Engineer: The binder covers a patch of β-strands and adjoining loops on the YbjN domain-containing protein from Blastochloris viridis.

The target is: MPLPTPIVAGLAASMLTLTSAVAADVTATRPDSLIAALQNAGYQAKLTKDATGDPMIESRAAGFRFRVVFFGCDNGANCNQVVFAAGFLTKEKPTLQDINDWNYDKALSKGAIDKDGDPHLRAGLWLQQPVSEDYFKGFLEVWDSSLGEFAKRFVK

The starting minibinder, 67 residues long, is: MIESKMKTASKKFAKAKNEKDLKKAYRYFDDQLKMMFENRGASEEELKEVVEKLEELYEEFLKKLNQ

The two are predicted to dock like this:
Amino acid sequence: MPLPTPIVAGLAASMLTLTSAVAADVTATRPDSLIAALQNAGYQAKLTKDATGDPMIESRAAGFRFRVVFFGCDNGANCNQVVFAAGFLTKEKPTLQDINDWNYDKALSKGAIDKDGDPHLRAGLWLQQPVSEDYFKGFLEVWDSSLGEFAKRFVK
Amino acid sequence: MIESKMKTASKKFAKAKNEKDLKKAYRYFDDQLKMMFENRGASEEELKEVVEKLEELYEEFLKKLNQ
Repeated sequence: MPLPTPIVAGLAASMLTLTSAVAADVTATRPDSLIAALQNAGYQAKLTKDATGDPMIESRAAGFRFRVVFFGCDNGANCNQVVFAAGFLTKEKPTLQDINDWNYDKALSKGAIDKDGDPHLRAGLWLQQPVSEDYFKGFLEVWDSSLGEFAKRFVK
Repeated sequence: MIESKMKTASKKFAKAKNEKDLKKAYRYFDDQLKMMFENRGASEEELKEVVEKLEELYEEFLKKLNQ
């Protein structure tokens, strides 16, 4: 019998490619992870700062601009949560009952009116611990759909 | 609509006790109003008017704080 055959070294290289998917985790502690996840899902993502100097992302969904506002930050980084937020000017102001009906019907977003009677849509996401890119994409799809429906219902 | 938003901003600016707080309120309204007017499809001219009126209002309150 000859010496043991040396072969199967080629299969080891295949195992290394499986680890690249883990690098796509999304967390508020790293704003660039949200930038990448938004862009990979087909959304614009421009990093900027809010009025307090904390990270903020400008984006668009359903034909509208929205913001991703970071909270619980340490020196502009290592934030623990985000809020997706959009606001609208309307000719016809929704009533408090209209907004309450939205909030009663919807589990993953909230509506409110500001001091001028203009409607806003918000959705918060705790992201201190990372989530998968697929989880985040699912949230984005709900946000996109909600934003479109909110605008159709109230932006008149 | 612009007038209503400027009145709301003015009330917030009036509560600011120092330049840091006034500038923070100004930045907040600048960002919010740009987004809201853009979402309504405001013209470039209307967006310019909003930005200019808010800045003028900010400068008015800044002057009051420094007196």

How do they meet?

Analyst: The binder's first helix faces an acidic cluster on the target, D114, D116 and D118. Its second helix lies across target strands carrying R65, R67, F88 and H120, and reaches L89 in a loop. All structures and effects on binding here come from prediction, not laboratory measurement.

Engineer: What does D31I do in the binder's second helix?

Analyst: It is expected to enhance affinity and becomes the current lead. The aspartate forms a salt bridge with target R67 but sits near the like charge of E58. Isoleucine instead packs against target D50, M56, R67 and V69, suggesting that a nonpolar side chain suits this partly hydrophobic spot.

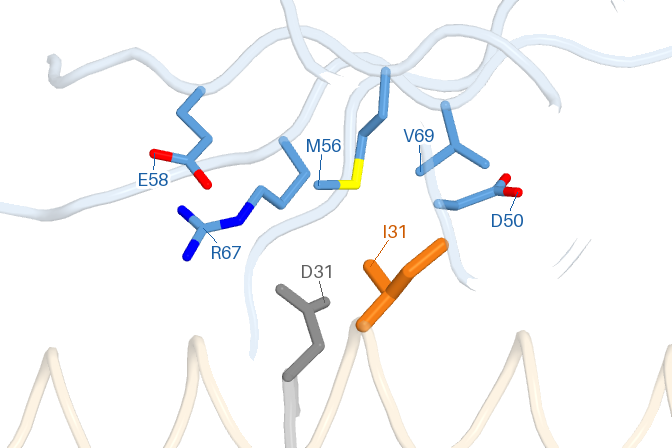
D31I near target M56, E58, R67 and V69, with the old side chain gray, the new one orange and target residues blue. Only one of the repeated predictions is pictured each time, with dashes for its possible hydrogen bonds; the text follows the consensus of the predictions, so the two can differ.

Engineer: And R27K/M35L, both in that helix?

Analyst: The calculation disfavors the pair. Lysine keeps the arginine's salt bridges to target D50 and D54 but loses T52, while leucine touches the same strand residues as methionine. Binder T8 and Y28 lose hydrogen bonds, but neither edit can be singled out.

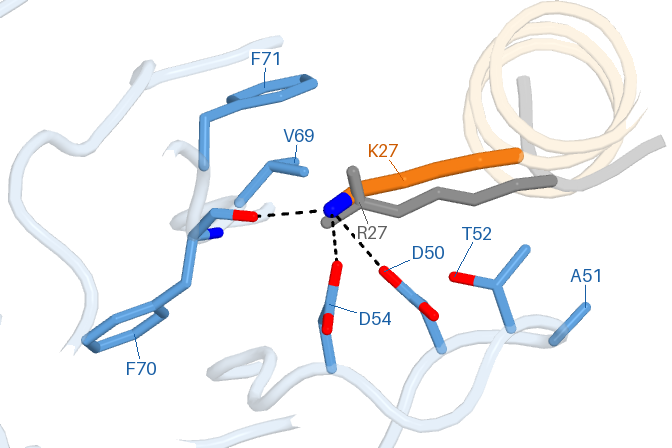
R27K beside target D50, T52 and D54.

Engineer: What about R27K alone?

Analyst: It is computed to be about neutral, so the current lead stays. Lysine reproduces the salt bridges and the hydrogen bond to target F70's backbone. Either positive side chain seems to serve, which points to M35L as the previous variant's liability.

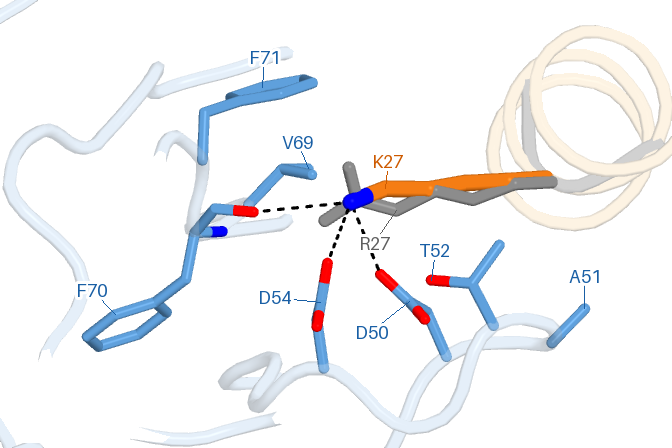
R27K with target D50, D54, F70 and F71.

Engineer: How does T8E/M35D fare, with one edit in each helix?

Analyst: It is predicted to destabilize the complex greatly. Binder position 8 trades a hydrogen bond to target D116 for a negative charge near D114 and D116. Aspartate at 35 pairs with target R67 but gives up packing on R65, F66 and A85. Both repulsion and lost packing could contribute.

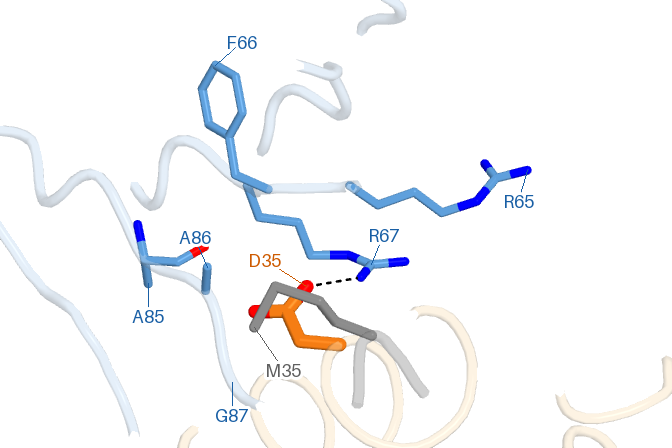
M35D among target R65, F66, R67 and A86.

Engineer: And M35V/E38W?

Analyst: A large drop in affinity is expected. The short valine reaches only target R67 and A86. Tryptophan, further along the second helix, still rests on target R65 but cannot make the glutamate's salt bridge to R67. Their separate costs are unknown.

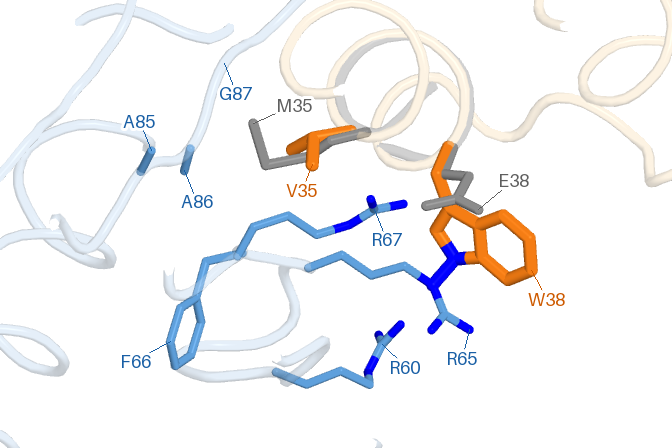
M35V/E38W near target R65, R67 and A86.

Engineer: What happens with R27E/M35L?

Analyst: This variant is computed to be unfavorable. Glutamate gains a hydrogen bond to target T52 but puts a like charge beside D50 and D54, where there were salt bridges. Leucine loses target A85 and A86, so the charge reversal cannot take all the blame.

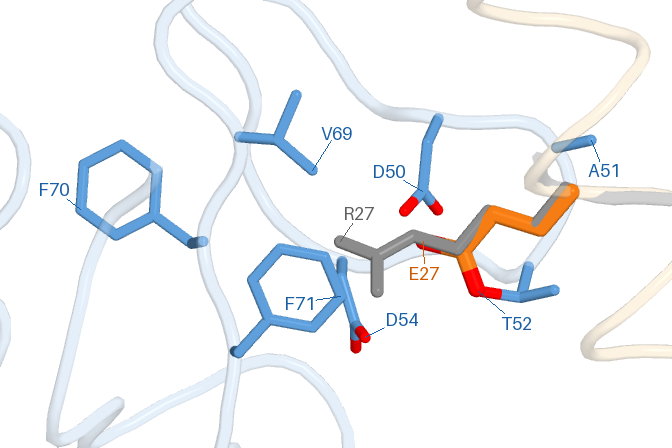
R27E beside target D50, T52 and D54.

Engineer: What about S4V/R27K?

Analyst: The calculation favors it, and both edits join D31I in the current lead. In the first helix, valine replaces serine's hydrogen bond to target D116 with packing on that residue, and binder T8 now packs there too. Lysine keeps both salt bridges but loses target F70 and F71. Since R27K alone is neutral, S4V probably supplies the gain, perhaps through a closer fit against the loop.

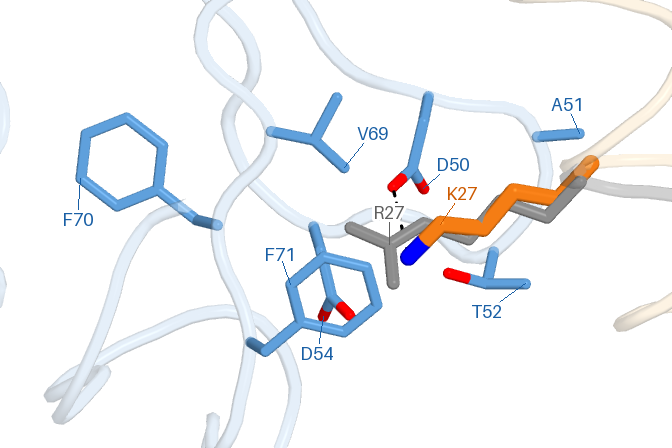
R27K near target D50, T52, D54 and F71.

Engineer: And K5N, next door?

Analyst: It is expected to reduce affinity sharply. Binder K5 forms salt bridges with target D114, D116 and D118, whereas asparagine offers just a hydrogen bond to D116. This acidic cluster apparently needs a long, positively charged partner.

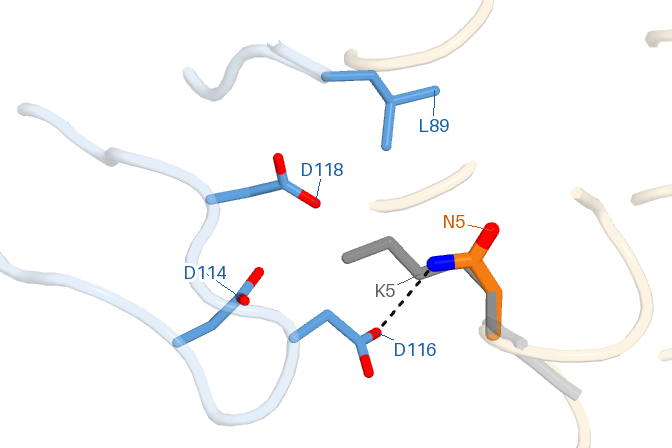
K5N facing target D114, D116 and D118.

Engineer: How does T8S/M35L compare?

Analyst: The pair is predicted to destabilize the complex. Serine keeps the hydrogen bond to target D116 but, lacking threonine's methyl group, stops packing on K115 and D116. Leucine retains methionine's partners. The effect of T8S cannot be separated from that of M35L.

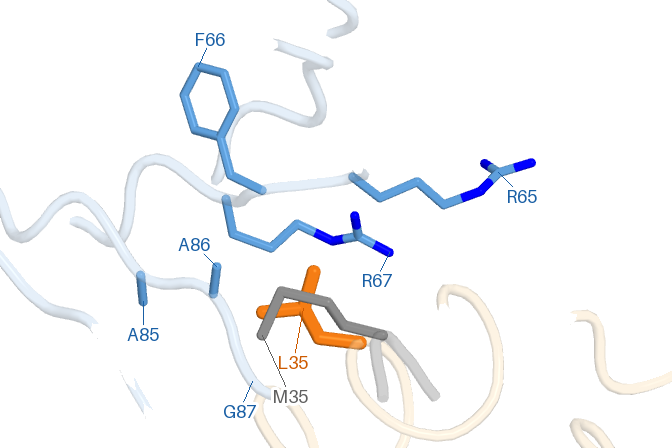
M35L against target R65, F66, R67, A85 and A86.

Engineer: What about M35L/R40A?

Analyst: It is disfavored by the calculation. Leucine loses target A85 and A86, while alanine in the second helix still touches target L89, as arginine does. This says little about position 40 itself.

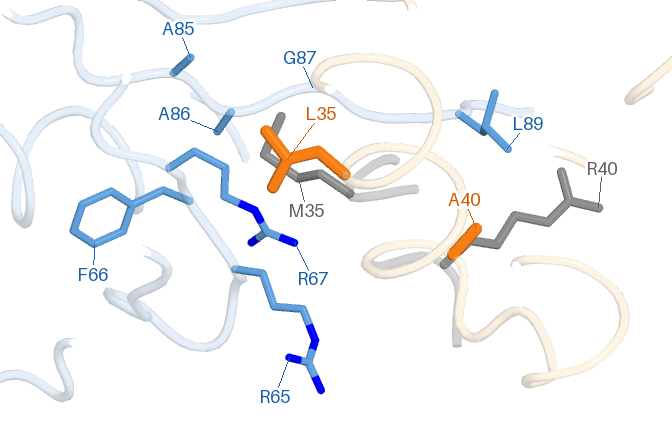
M35L/R40A with target R67, A85, A86 and L89.

Engineer: What does E38R do?

Analyst: It is computed to be highly unfavorable, and no reliable bound arrangement emerges. In the current lead, binder E38 forms salt bridges with target R65 and R67. Another arginine would presumably repel both, though its contacts cannot be read with confidence.

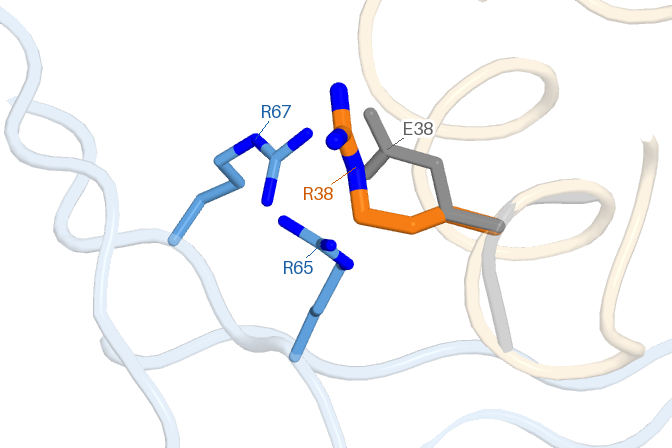
E38R near target R65 and R67, with the variant overlaid on the earlier design's pose.

Engineer: And M35L by itself?

Analyst: Affinity is expected to fall. Leucine keeps target R65, F66, R67 and A85 but loses A86. Since other leucine variants keep A86 and are still disfavored, that contact is not the whole explanation. Methionine's flexible, unbranched chain may simply fit these strands better.

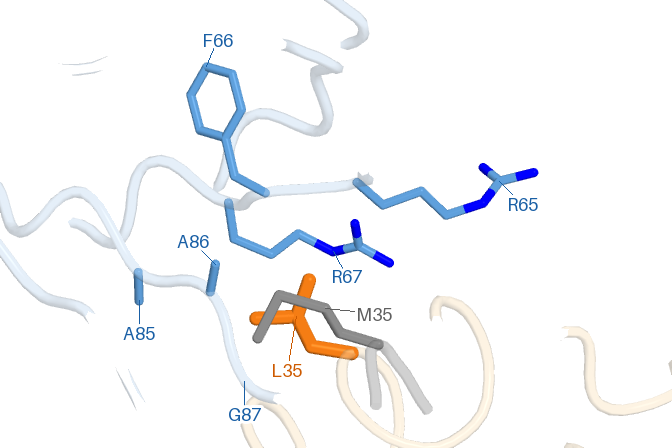
M35L beside target F66, R67, A85 and A86.

Engineer: What if the edits are K34R/M35L?

Analyst: The prediction is a destabilized complex. Either side chain at binder position 34 only grazes target R67. Leucine again misses target A86, and binder I31 loses R67. M35L could account for the result.

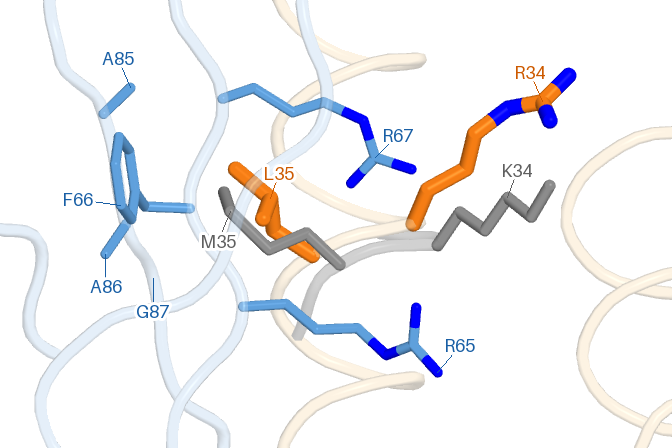
K34R/M35L near target R67, A85 and A86.

Engineer: How about M36Q, in the second helix?

Analyst: It is expected to leave affinity about unchanged and is not carried forward. Glutamine keeps methionine's packing on target G87, F88, L89 and H120, loses D118, and adds hydrogen bonds to D114, H120 and the F88 backbone. Binder Y28 and Q32 lose their bonds to target R122 and H120, so gains and losses may cancel.

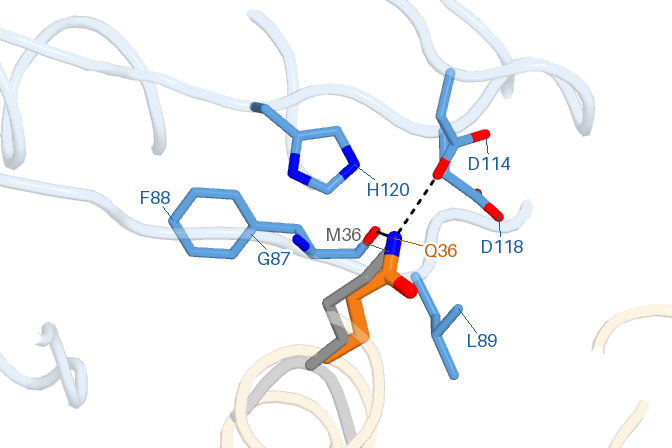
M36Q among target F88, L89, D114 and H120.

Engineer: And Q32L/M36Q?

Analyst: The calculation strongly disfavors it. Glutamine at 36 makes the same new bonds, while leucine, a helical turn away, packs on target H120 but cannot hydrogen-bond to it. Binder I31 also loses target R67. With M36Q neutral alone, Q32L or the combination is the likely cause.

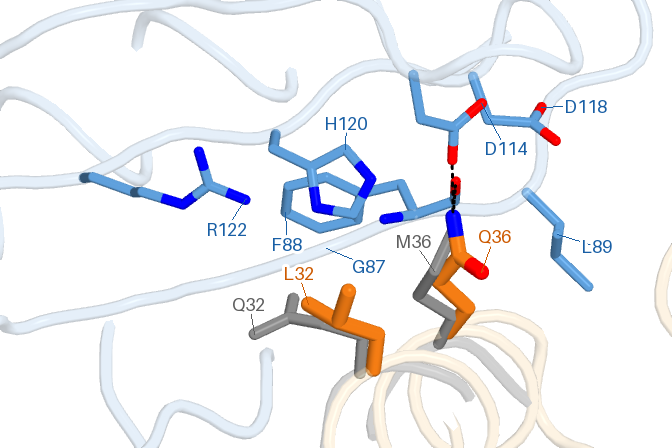
Q32L/M36Q around target D114, H120 and R122.

Engineer: What about Q32M/M36I?

Analyst: It is predicted to destabilize the complex severely. Methionine at 32 touches target H120 without glutamine's hydrogen bond, and the shorter, branched isoleucine at 36 no longer reaches D118 or H120. Either change, or both, may be responsible.

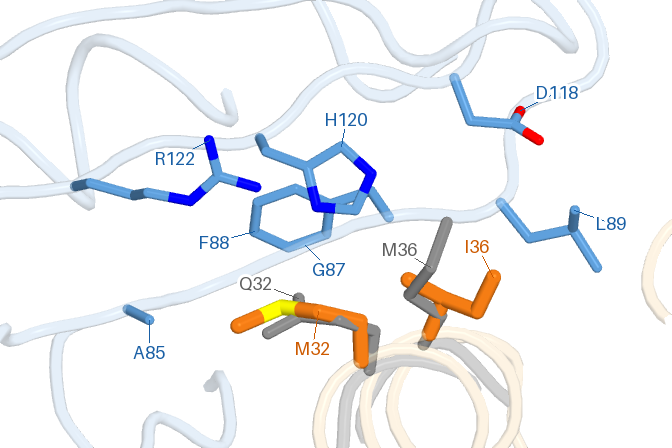
Q32M/M36I near target L89, D118 and H120.

Engineer: How does M6I/M35L fare?

Analyst: The pair is computed to be unfavorable. Binder position 6, in the first helix, has no consistent target contact with either side chain. Leucine loses target A85 and A86, and the outcome resembles M35L alone.

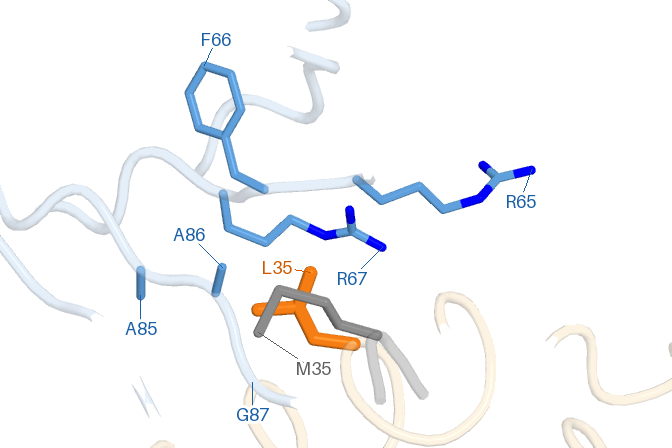
M35L with target R65, F66, R67, A85 and A86.

Engineer: And Q32L alone?

Analyst: It is expected to reduce affinity, though by less than with M36Q. Leucine keeps the packing on target H120 without the hydrogen bond, and binder Y28 loses its bond to target R122. The neutral M36Q variant loses both bonds too, but supplies replacements, so this area may need a polar partner.

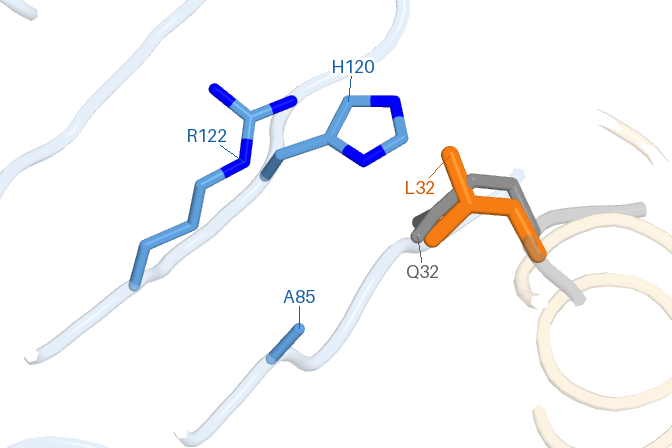
Q32L beside target A85, H120 and R122.

Engineer: What does N39E do in the second helix?

Analyst: It is disfavored by the calculation. Asparagine hydrogen-bonds to the backbones of target R65 and G87. Glutamate keeps the R65 bond and adds a salt bridge there, but loses G87. An amide can both donate and accept hydrogen bonds, which probably suits these strands better than a carboxylate that only accepts.

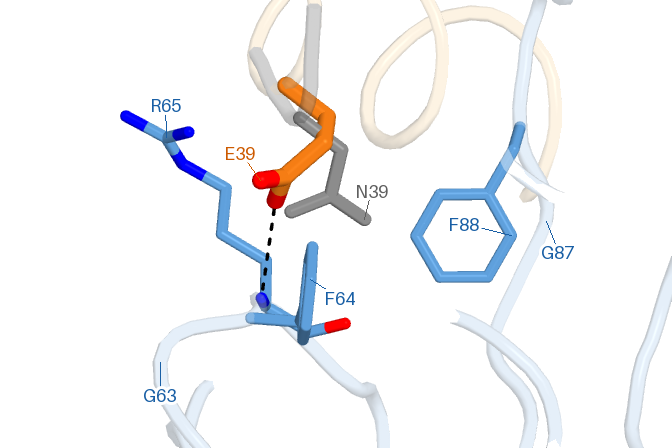
N39E among target F64, R65, G87 and F88.

Engineer: Which design comes out best overall?

Analyst: The one carrying S4V/R27K/D31I. It is expected to bind more tightly than the starting design, and its interface is predicted with confidence.

Its sequence is: MIEVKMKTASKKFAKAKNEKDLKKAYKYFDIQLKMMFENRGASEEELKEVVEKLEELYEEFLKKLNQ

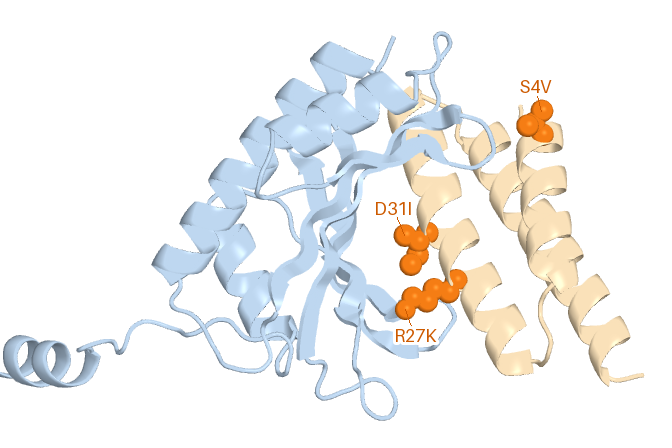
The whole final complex, with the target pale blue, the binder pale orange and the side chains that differ from the start as orange spheres.

Engineer: So what does this target want from a binder?

Analyst: The predictions favor matched charges around a well-fitted nonpolar center. Binder K5 meets target D114, D116 and D118, lysine or arginine at 27 meets target D50 and D54, and binder E38 meets target R65 and R67. In the center they favor isoleucine at 31, against target M56 and V69, and methionine at 35, across target R65 to R67, A85 and A86.

They also favor binder Q32 by target H120 and binder N39 bonding to the strand backbones. Position 36 accepts methionine or glutamine, both long and unbranched. Beside target D116, valine at 4 appears helpful, and the best design keeps threonine at 8.

The predictions argue against removing the charge at 5, reversing it at 38, or putting leucine at 32 or 35, however conservative M35L looks. Acids at 8 and 27 and short side chains at 35 also look risky, although they appear only in paired edits. A salt bridge is not automatically worth having: the calculation prefers packing at 31 and backbone hydrogen bonds at 39.